The target was the C1q domain of bovine collagen alpha-1(X): TGMPVSAFTVILSKAYPAIGTPIPFDKILYNKQQHYDPRTGIFTCKIPGIYYFSYHIHVKGTHAWVGLYKNGTPVMYTYDEYIKGYLDQASGSAVIDLTENDQVWLQLPNAGSNGLYSPEYVHSSFSGFLVAPM

The starting design was a 64-residue minibinder: NLLLKMALIEVIKTLRKNRAKGIAFVKRYAKDESKDSIASRKLVRQLIPQWEQQIKDTIAEVNQ

The site lay mostly on the target's beta strands. The binder's first helix began on a hydrophobic patch formed by target I50, Y52, V95 and V131, crossed the small residues S91, G92 and S93, and ended beside the acidic D80, E81 and D88. Its second helix ran along target Y79, Y77 and V75.

All structures and effects on binding described here came from a prediction model, not from experiments. Each step applied a pair of edits to the baseline, meaning the best design so far.

The first step changed N to L at position 18 and W to K at position 51, and scored far below the baseline. Asparagine had hydrogen-bonded to target T78 and the S91 backbone, whereas leucine could only rest against T78. Lysine kept tryptophan's bond to the target's Y77 backbone. Either the lost polar contacts or the lost ring could have mattered.

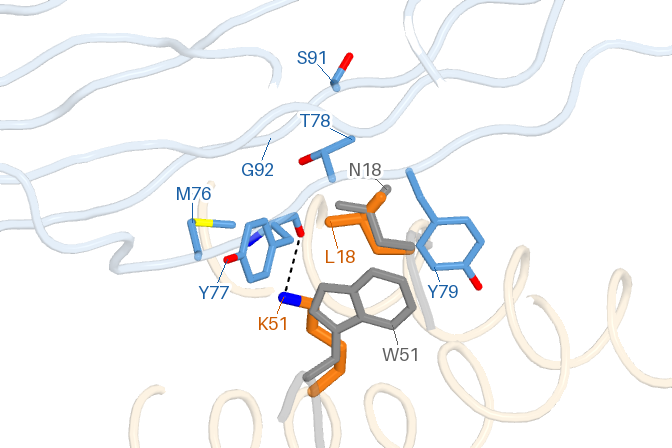
N to L at position 18 and W to K at position 51 near target Y77, T78 and S91, with old side chains gray, new ones orange and target residues blue. In every panel, a dashed line is a polar contact in that particular model; the discussion ignores those that don't recur across predictions.

Next came T to Q at position 14 and Q to M at position 54, with a negative predicted effect. Threonine had sat against target G92 and bonded to S93, but the longer glutamine only grazed them. Methionine traded a hydrogen bond to the target's V75 backbone for packing against M76.

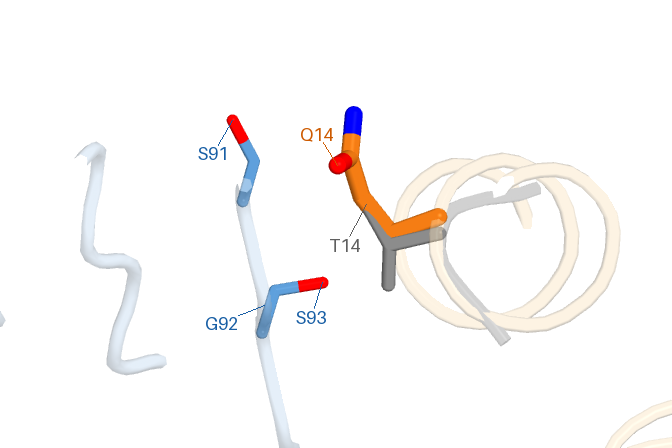
T to Q at position 14, beside target S91, G92 and S93.

F to Y at position 25 and Q to M at position 50 scored about level with the baseline and were not kept. Tyrosine met the same target residues as phenylalanine, H63, Y79 and E81. Methionine settled onto target Y77, while binder Y29 let go of target E81.

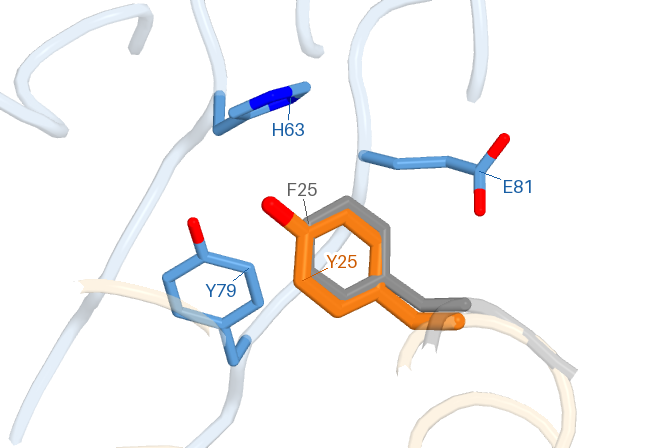
F to Y at position 25, among target H63, Y79 and E81.

For T to S at position 14 and R to W at position 28, the predicted effect was probably negative. Serine still touched target G92 and bonded to the S93 backbone. Tryptophan gave up arginine's salt bridge to target E81 and found no lasting partner, a plausible cost.

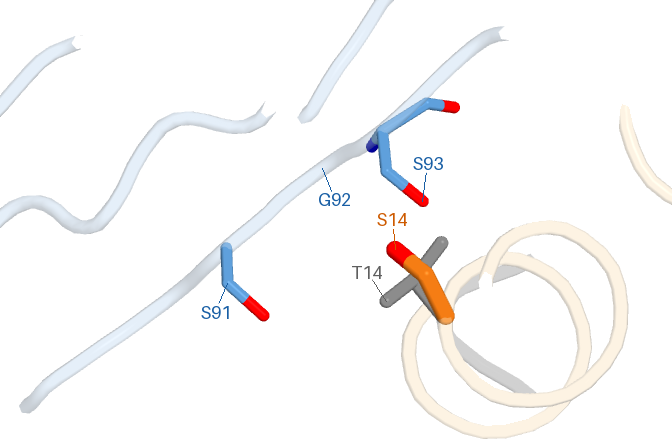
T to S at position 14, with target S91, G92 and S93.

K to Y at position 21 and Y to R at position 29 scored slightly above the baseline. Position 21 lost its salt bridges to target D80 and D88, but tyrosine lay against Y79 and D80 and hydrogen-bonded to D80 and the E81 backbone. Arginine turned position 29's neutral contact with target E81 into a salt bridge. Both edits were carried forward, their separate contributions unknown.

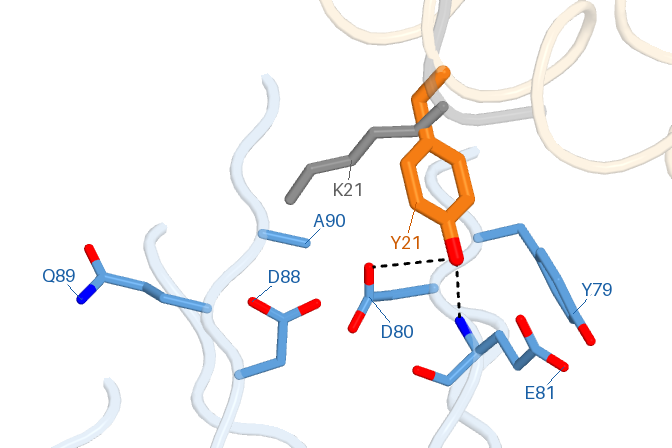
K to Y at position 21, near target Y79, D80, E81 and D88.

On this new baseline, N to S at position 1 and T to N at position 14 made little predicted difference. Position 1 went from marginal contact to none that lasted. Asparagine at 14 stayed against target G92 and bonded to S91 and the S93 backbone, apparently a fair substitute for threonine.

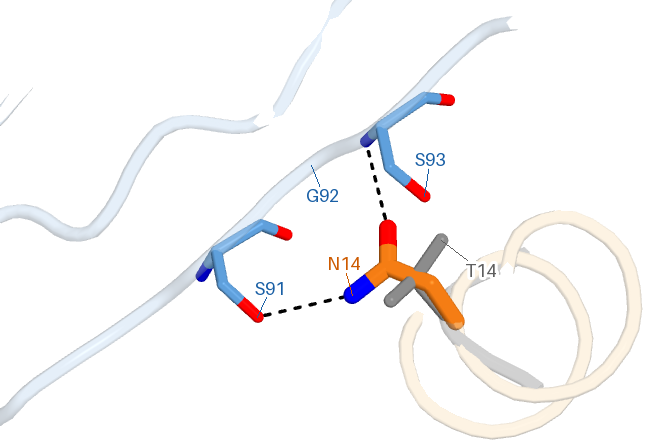
T to N at position 14, beside target S91, G92 and S93.

The predicted effect of V to Y at position 11 and R to H at position 29 was strongly negative. Valine had nestled among target Y52, S93 and A94. Tyrosine left Y52 for M76, and neighboring contacts shifted, suggesting that the ring was too large for that space. Histidine still bonded to target E81, but without the salt bridge.

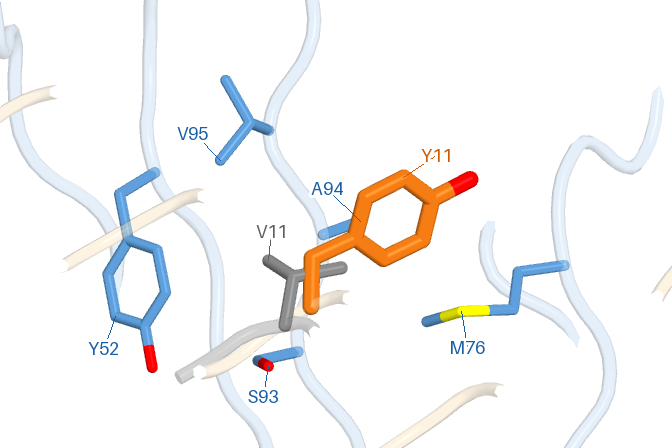
V to Y at position 11, among target Y52, M76, S93 and A94.

With N to Y at position 1 and L to I at position 8, the design scored far below the baseline. Leucine had rested on target V95, and asparagine had brushed V131 and A132. The edited binder could not be placed reliably, so there were no trustworthy new contacts to explain the drop.

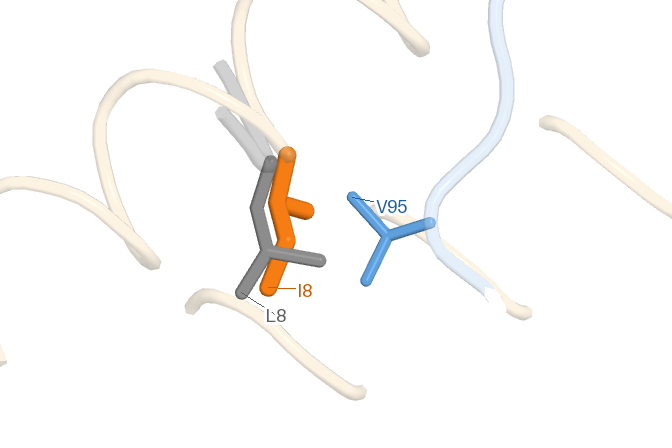
L to I at position 8, next to target V95.

V to T at position 11 and F to N at position 25 scored roughly even with the baseline, which stayed in place. Threonine, close to valine in shape, retained target S93 and A94 but lost Y52. Asparagine gave up phenylalanine's packing on target Y79 and E81. New contacts elsewhere, including binder L47 against target Y79, may have compensated.

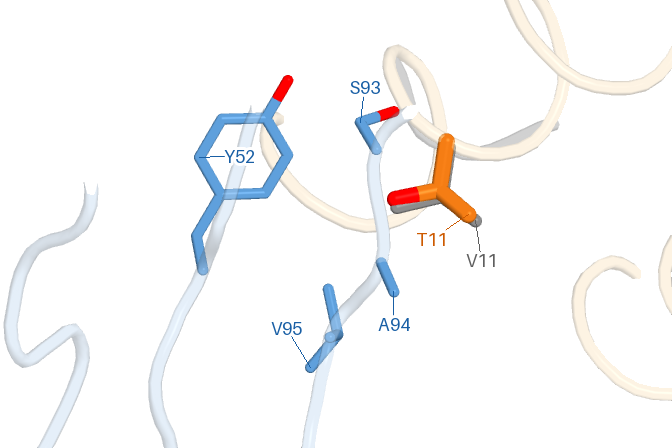
V to T at position 11, with target Y52, S93 and A94.

The following step, F to K at position 25 and D to Q at position 36, had a large negative predicted effect. Lysine left target Y79 and formed salt bridges with D80 and D88, while binder Y21 lost its hold on target D80. The two side chains may have competed for one site. Glutamine also lost aspartate's hydrogen bond to target H63.

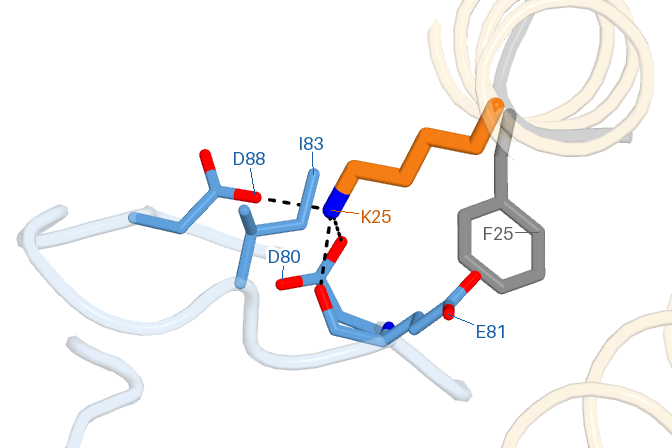
F to K at position 25 near target D80, E81 and D88, with the old binder laid onto the new pose.

S to R at position 40 and Q to M at position 50 had a positive predicted effect. Serine had bonded only to target Y79. Arginine kept that bond, lay against H63, and reached a target loop to bond with S113 and the G112 backbone. Methionine packed against target Y77, which glutamine had scarcely reached. Arginine's length offered a plausible explanation, though neither edit was tested alone. Both entered the baseline.

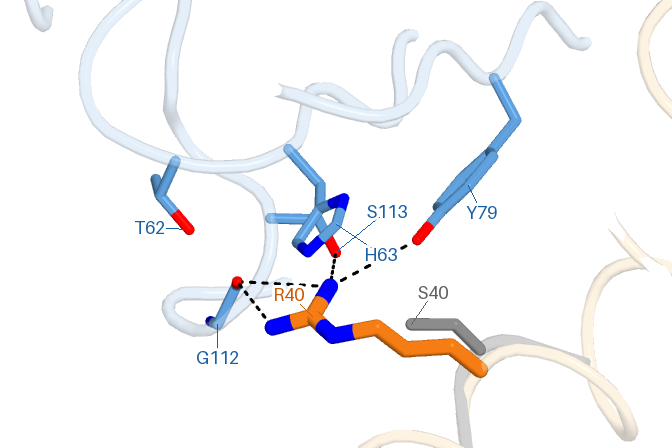
S to R at position 40, among target H63, Y79, G112 and S113.

N to D at position 18 and F to Y at position 25 then scored far below that baseline. Tyrosine preserved the packing on target Y79 and E81, but aspartate lost asparagine's bonds to T78 and the S91 backbone. Although similar in shape, aspartate brought a charge and lacked the amide's hydrogen-bond donor, which probably suited this strand surface poorly.

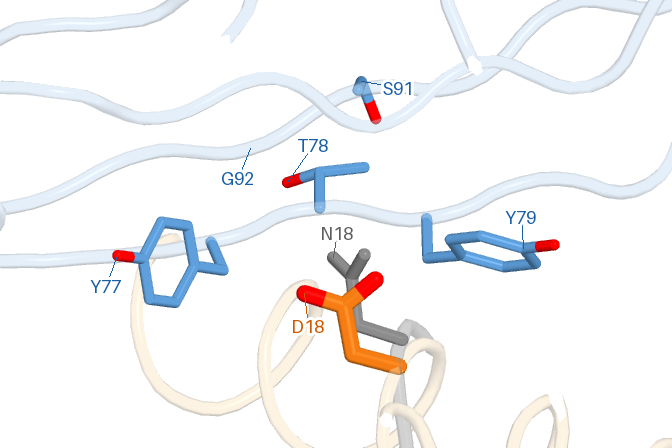
N to D at position 18, near target Y77, T78 and S91.

For F to I at position 25 and R to K at position 40, the predicted effect was negative. Isoleucine maintained contact with target Y79 and E81. Lysine engaged target H63 and Y79 but missed G112 and S113, suggesting that positive charge alone could not replace arginine's branched set of donors.

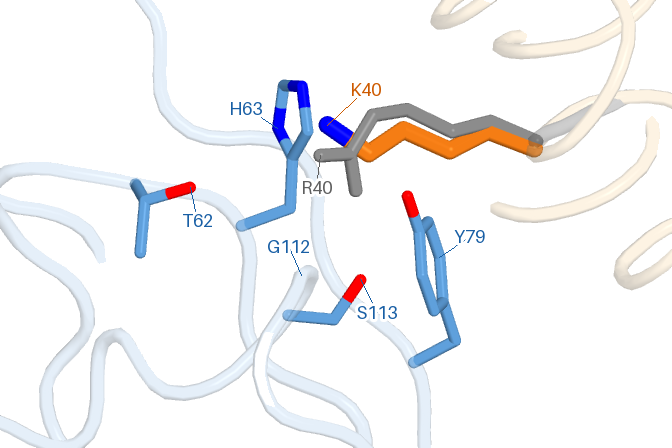
R to K at position 40, with target H63, Y79, G112 and S113.

Pairing N to D at position 18 with Q to I at position 54 gave a design that scored far below the baseline. Aspartate again lost the bonds to target T78 and S91. Isoleucine, having no polar tip, lost glutamine's bond to the target's V75 backbone, and the packing on M76 went too.

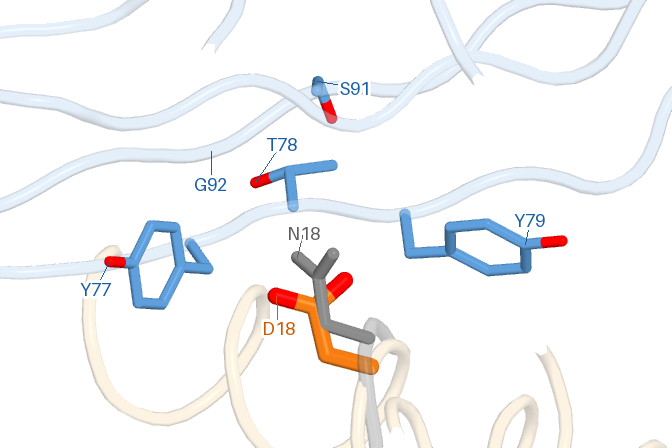
N to D at position 18, beside target T78, S91 and G92.

Y to K at position 21 and P to A at position 49 scored above the baseline. By this stage tyrosine hardly reached target D80, and lysine restored the original salt bridges to D80 and D88 and the bond to the Q89 backbone. Position 49 made no stable target contact either way, although replacing proline may have steadied the second helix. Either edit could have contributed, and both were carried forward.

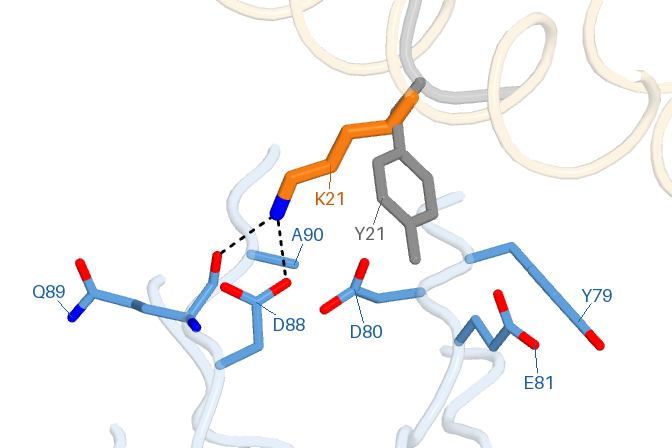
Y to K at position 21, near target D80, D88 and Q89.

A step with N to Q at position 18 and W to Y at position 51 had a negative predicted effect. The hydrogen bonds to the target backbone at S91 and Y77 both survived. However, position 18 no longer packed against target T78, and binder L15 and L43 lost target M76 and Y79 respectively, hinting at a looser fit.

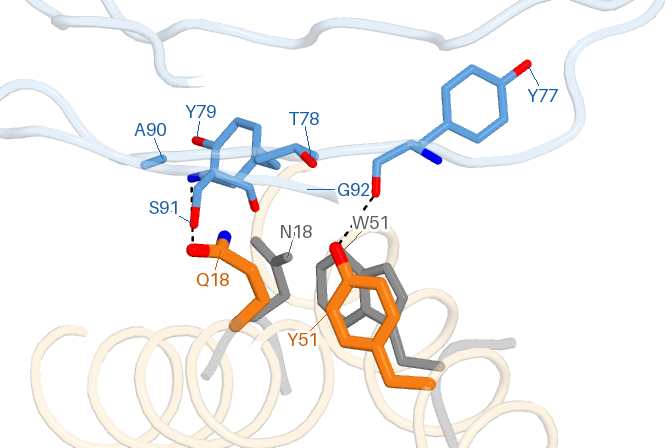
N to Q at position 18 and W to Y at position 51, with target Y77, T78 and S91.

T to N at position 14 and M to E at position 50 were about neutral in the prediction and were not adopted. Asparagine kept threonine's target partners G92 and S93 and added a bond to S91. Glutamate largely withdrew from target Y77, so methionine's packing there seemed dispensable.

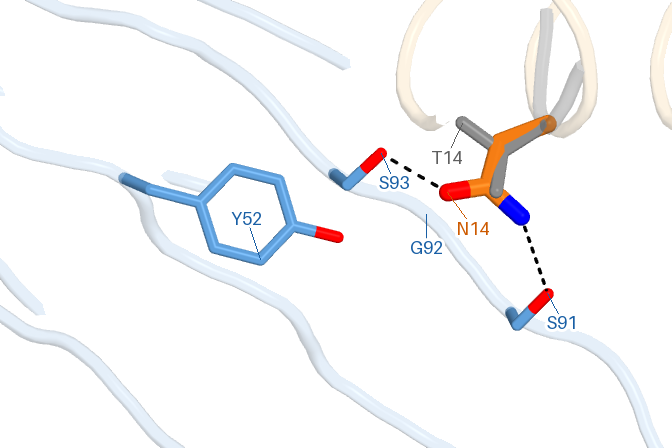
T to N at position 14, near target Y52, S91, G92 and S93.

T to Q at position 14 and N to T at position 18 scored slightly below the baseline. Both new residues bonded to the target's S91 backbone, perhaps softening the loss of position 14's bond to target S93 and position 18's packing on T78.

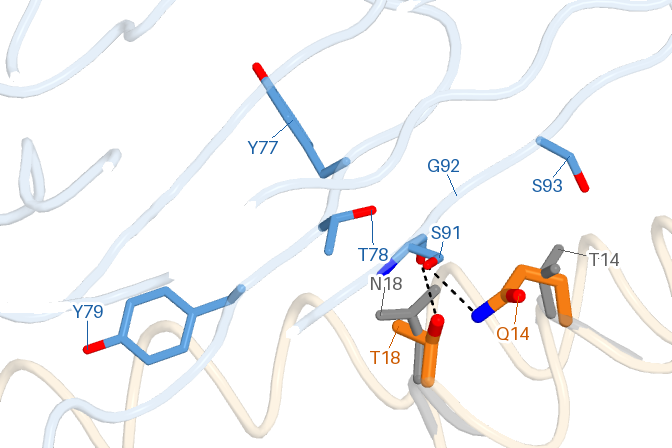
T to Q at position 14 and N to T at position 18, beside target T78, S91 and S93.

With T to N at position 14 and N to H at position 18, the predicted effect was negative. Position 14 still engaged target G92 and S93. Histidine bonded to target T78 but lost the S91 backbone. Since asparagine at 14 had appeared in neutral steps, histidine was the likelier cause, though it was not isolated.

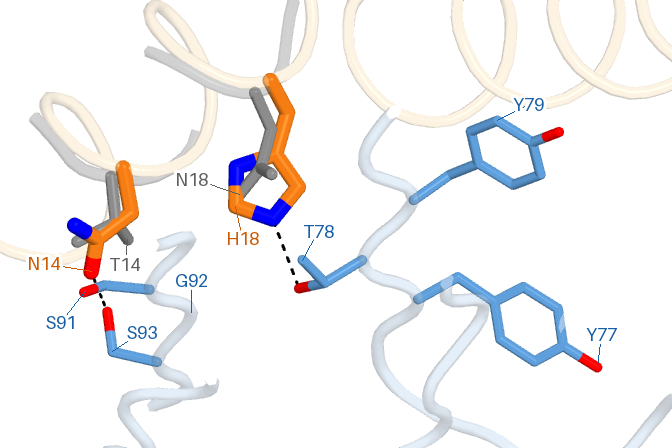
T to N at position 14 and N to H at position 18, among target T78, S91, G92 and S93.

The best design overall was this one: NLLLKMALIEVIKTLRKNRAKGIAFVKRRAKDESKDSIARRKLVRQLIAMWEQQIKDTIAEVNQ

It carried Y to R at position 29, S to R at position 40, P to A at position 49 and Q to M at position 50, with position 21 back at its original lysine. It scored far above the start, and its interface was predicted with confidence.

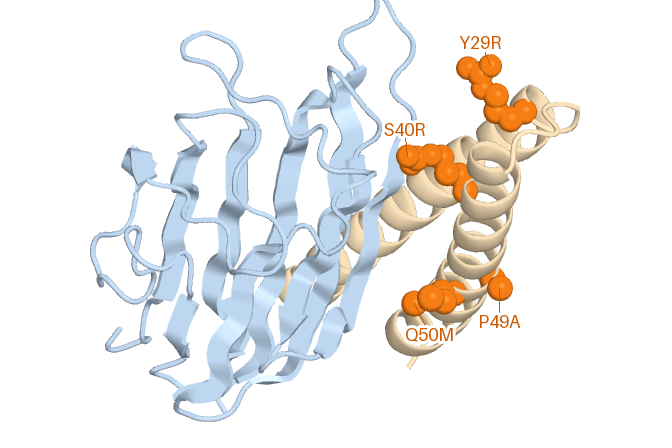
The final complex, with the target pale blue, the binder pale orange and side chains that differ from the start as orange spheres.

So what did this target want from a binder? On its hydrophobic patch, the predictions favored designs that kept the aliphatic binder residues L3, L4, A7, L8 and V11. Over target S91 to S93, they favored short hydrogen-bonding side chains: threonine or asparagine at position 14, and asparagine at 18. Every step that replaced N18 scored lower, though always alongside another edit.

Facing the target's acidic cluster, the favored arrangement was positive charge from binder K21, R28 and R29. On the second helix, it was R40 reaching the target's G112 and S113, with hydrophobic binder L43, V44 and L47 covering target W65, Y77 and Y79. Binder W51 and Q54 supplied bonds to the target backbone, and alanine stood in place of proline at 49.

Position 50 tolerated several side chains, and position 25 several uncharged ones. The predictions argued against designs with a bulky ring at 11, aspartate or leucine at 18, lysine at 25 or 40, a nonpolar residue at 54, or tyrosine at 1 together with isoleucine at 8.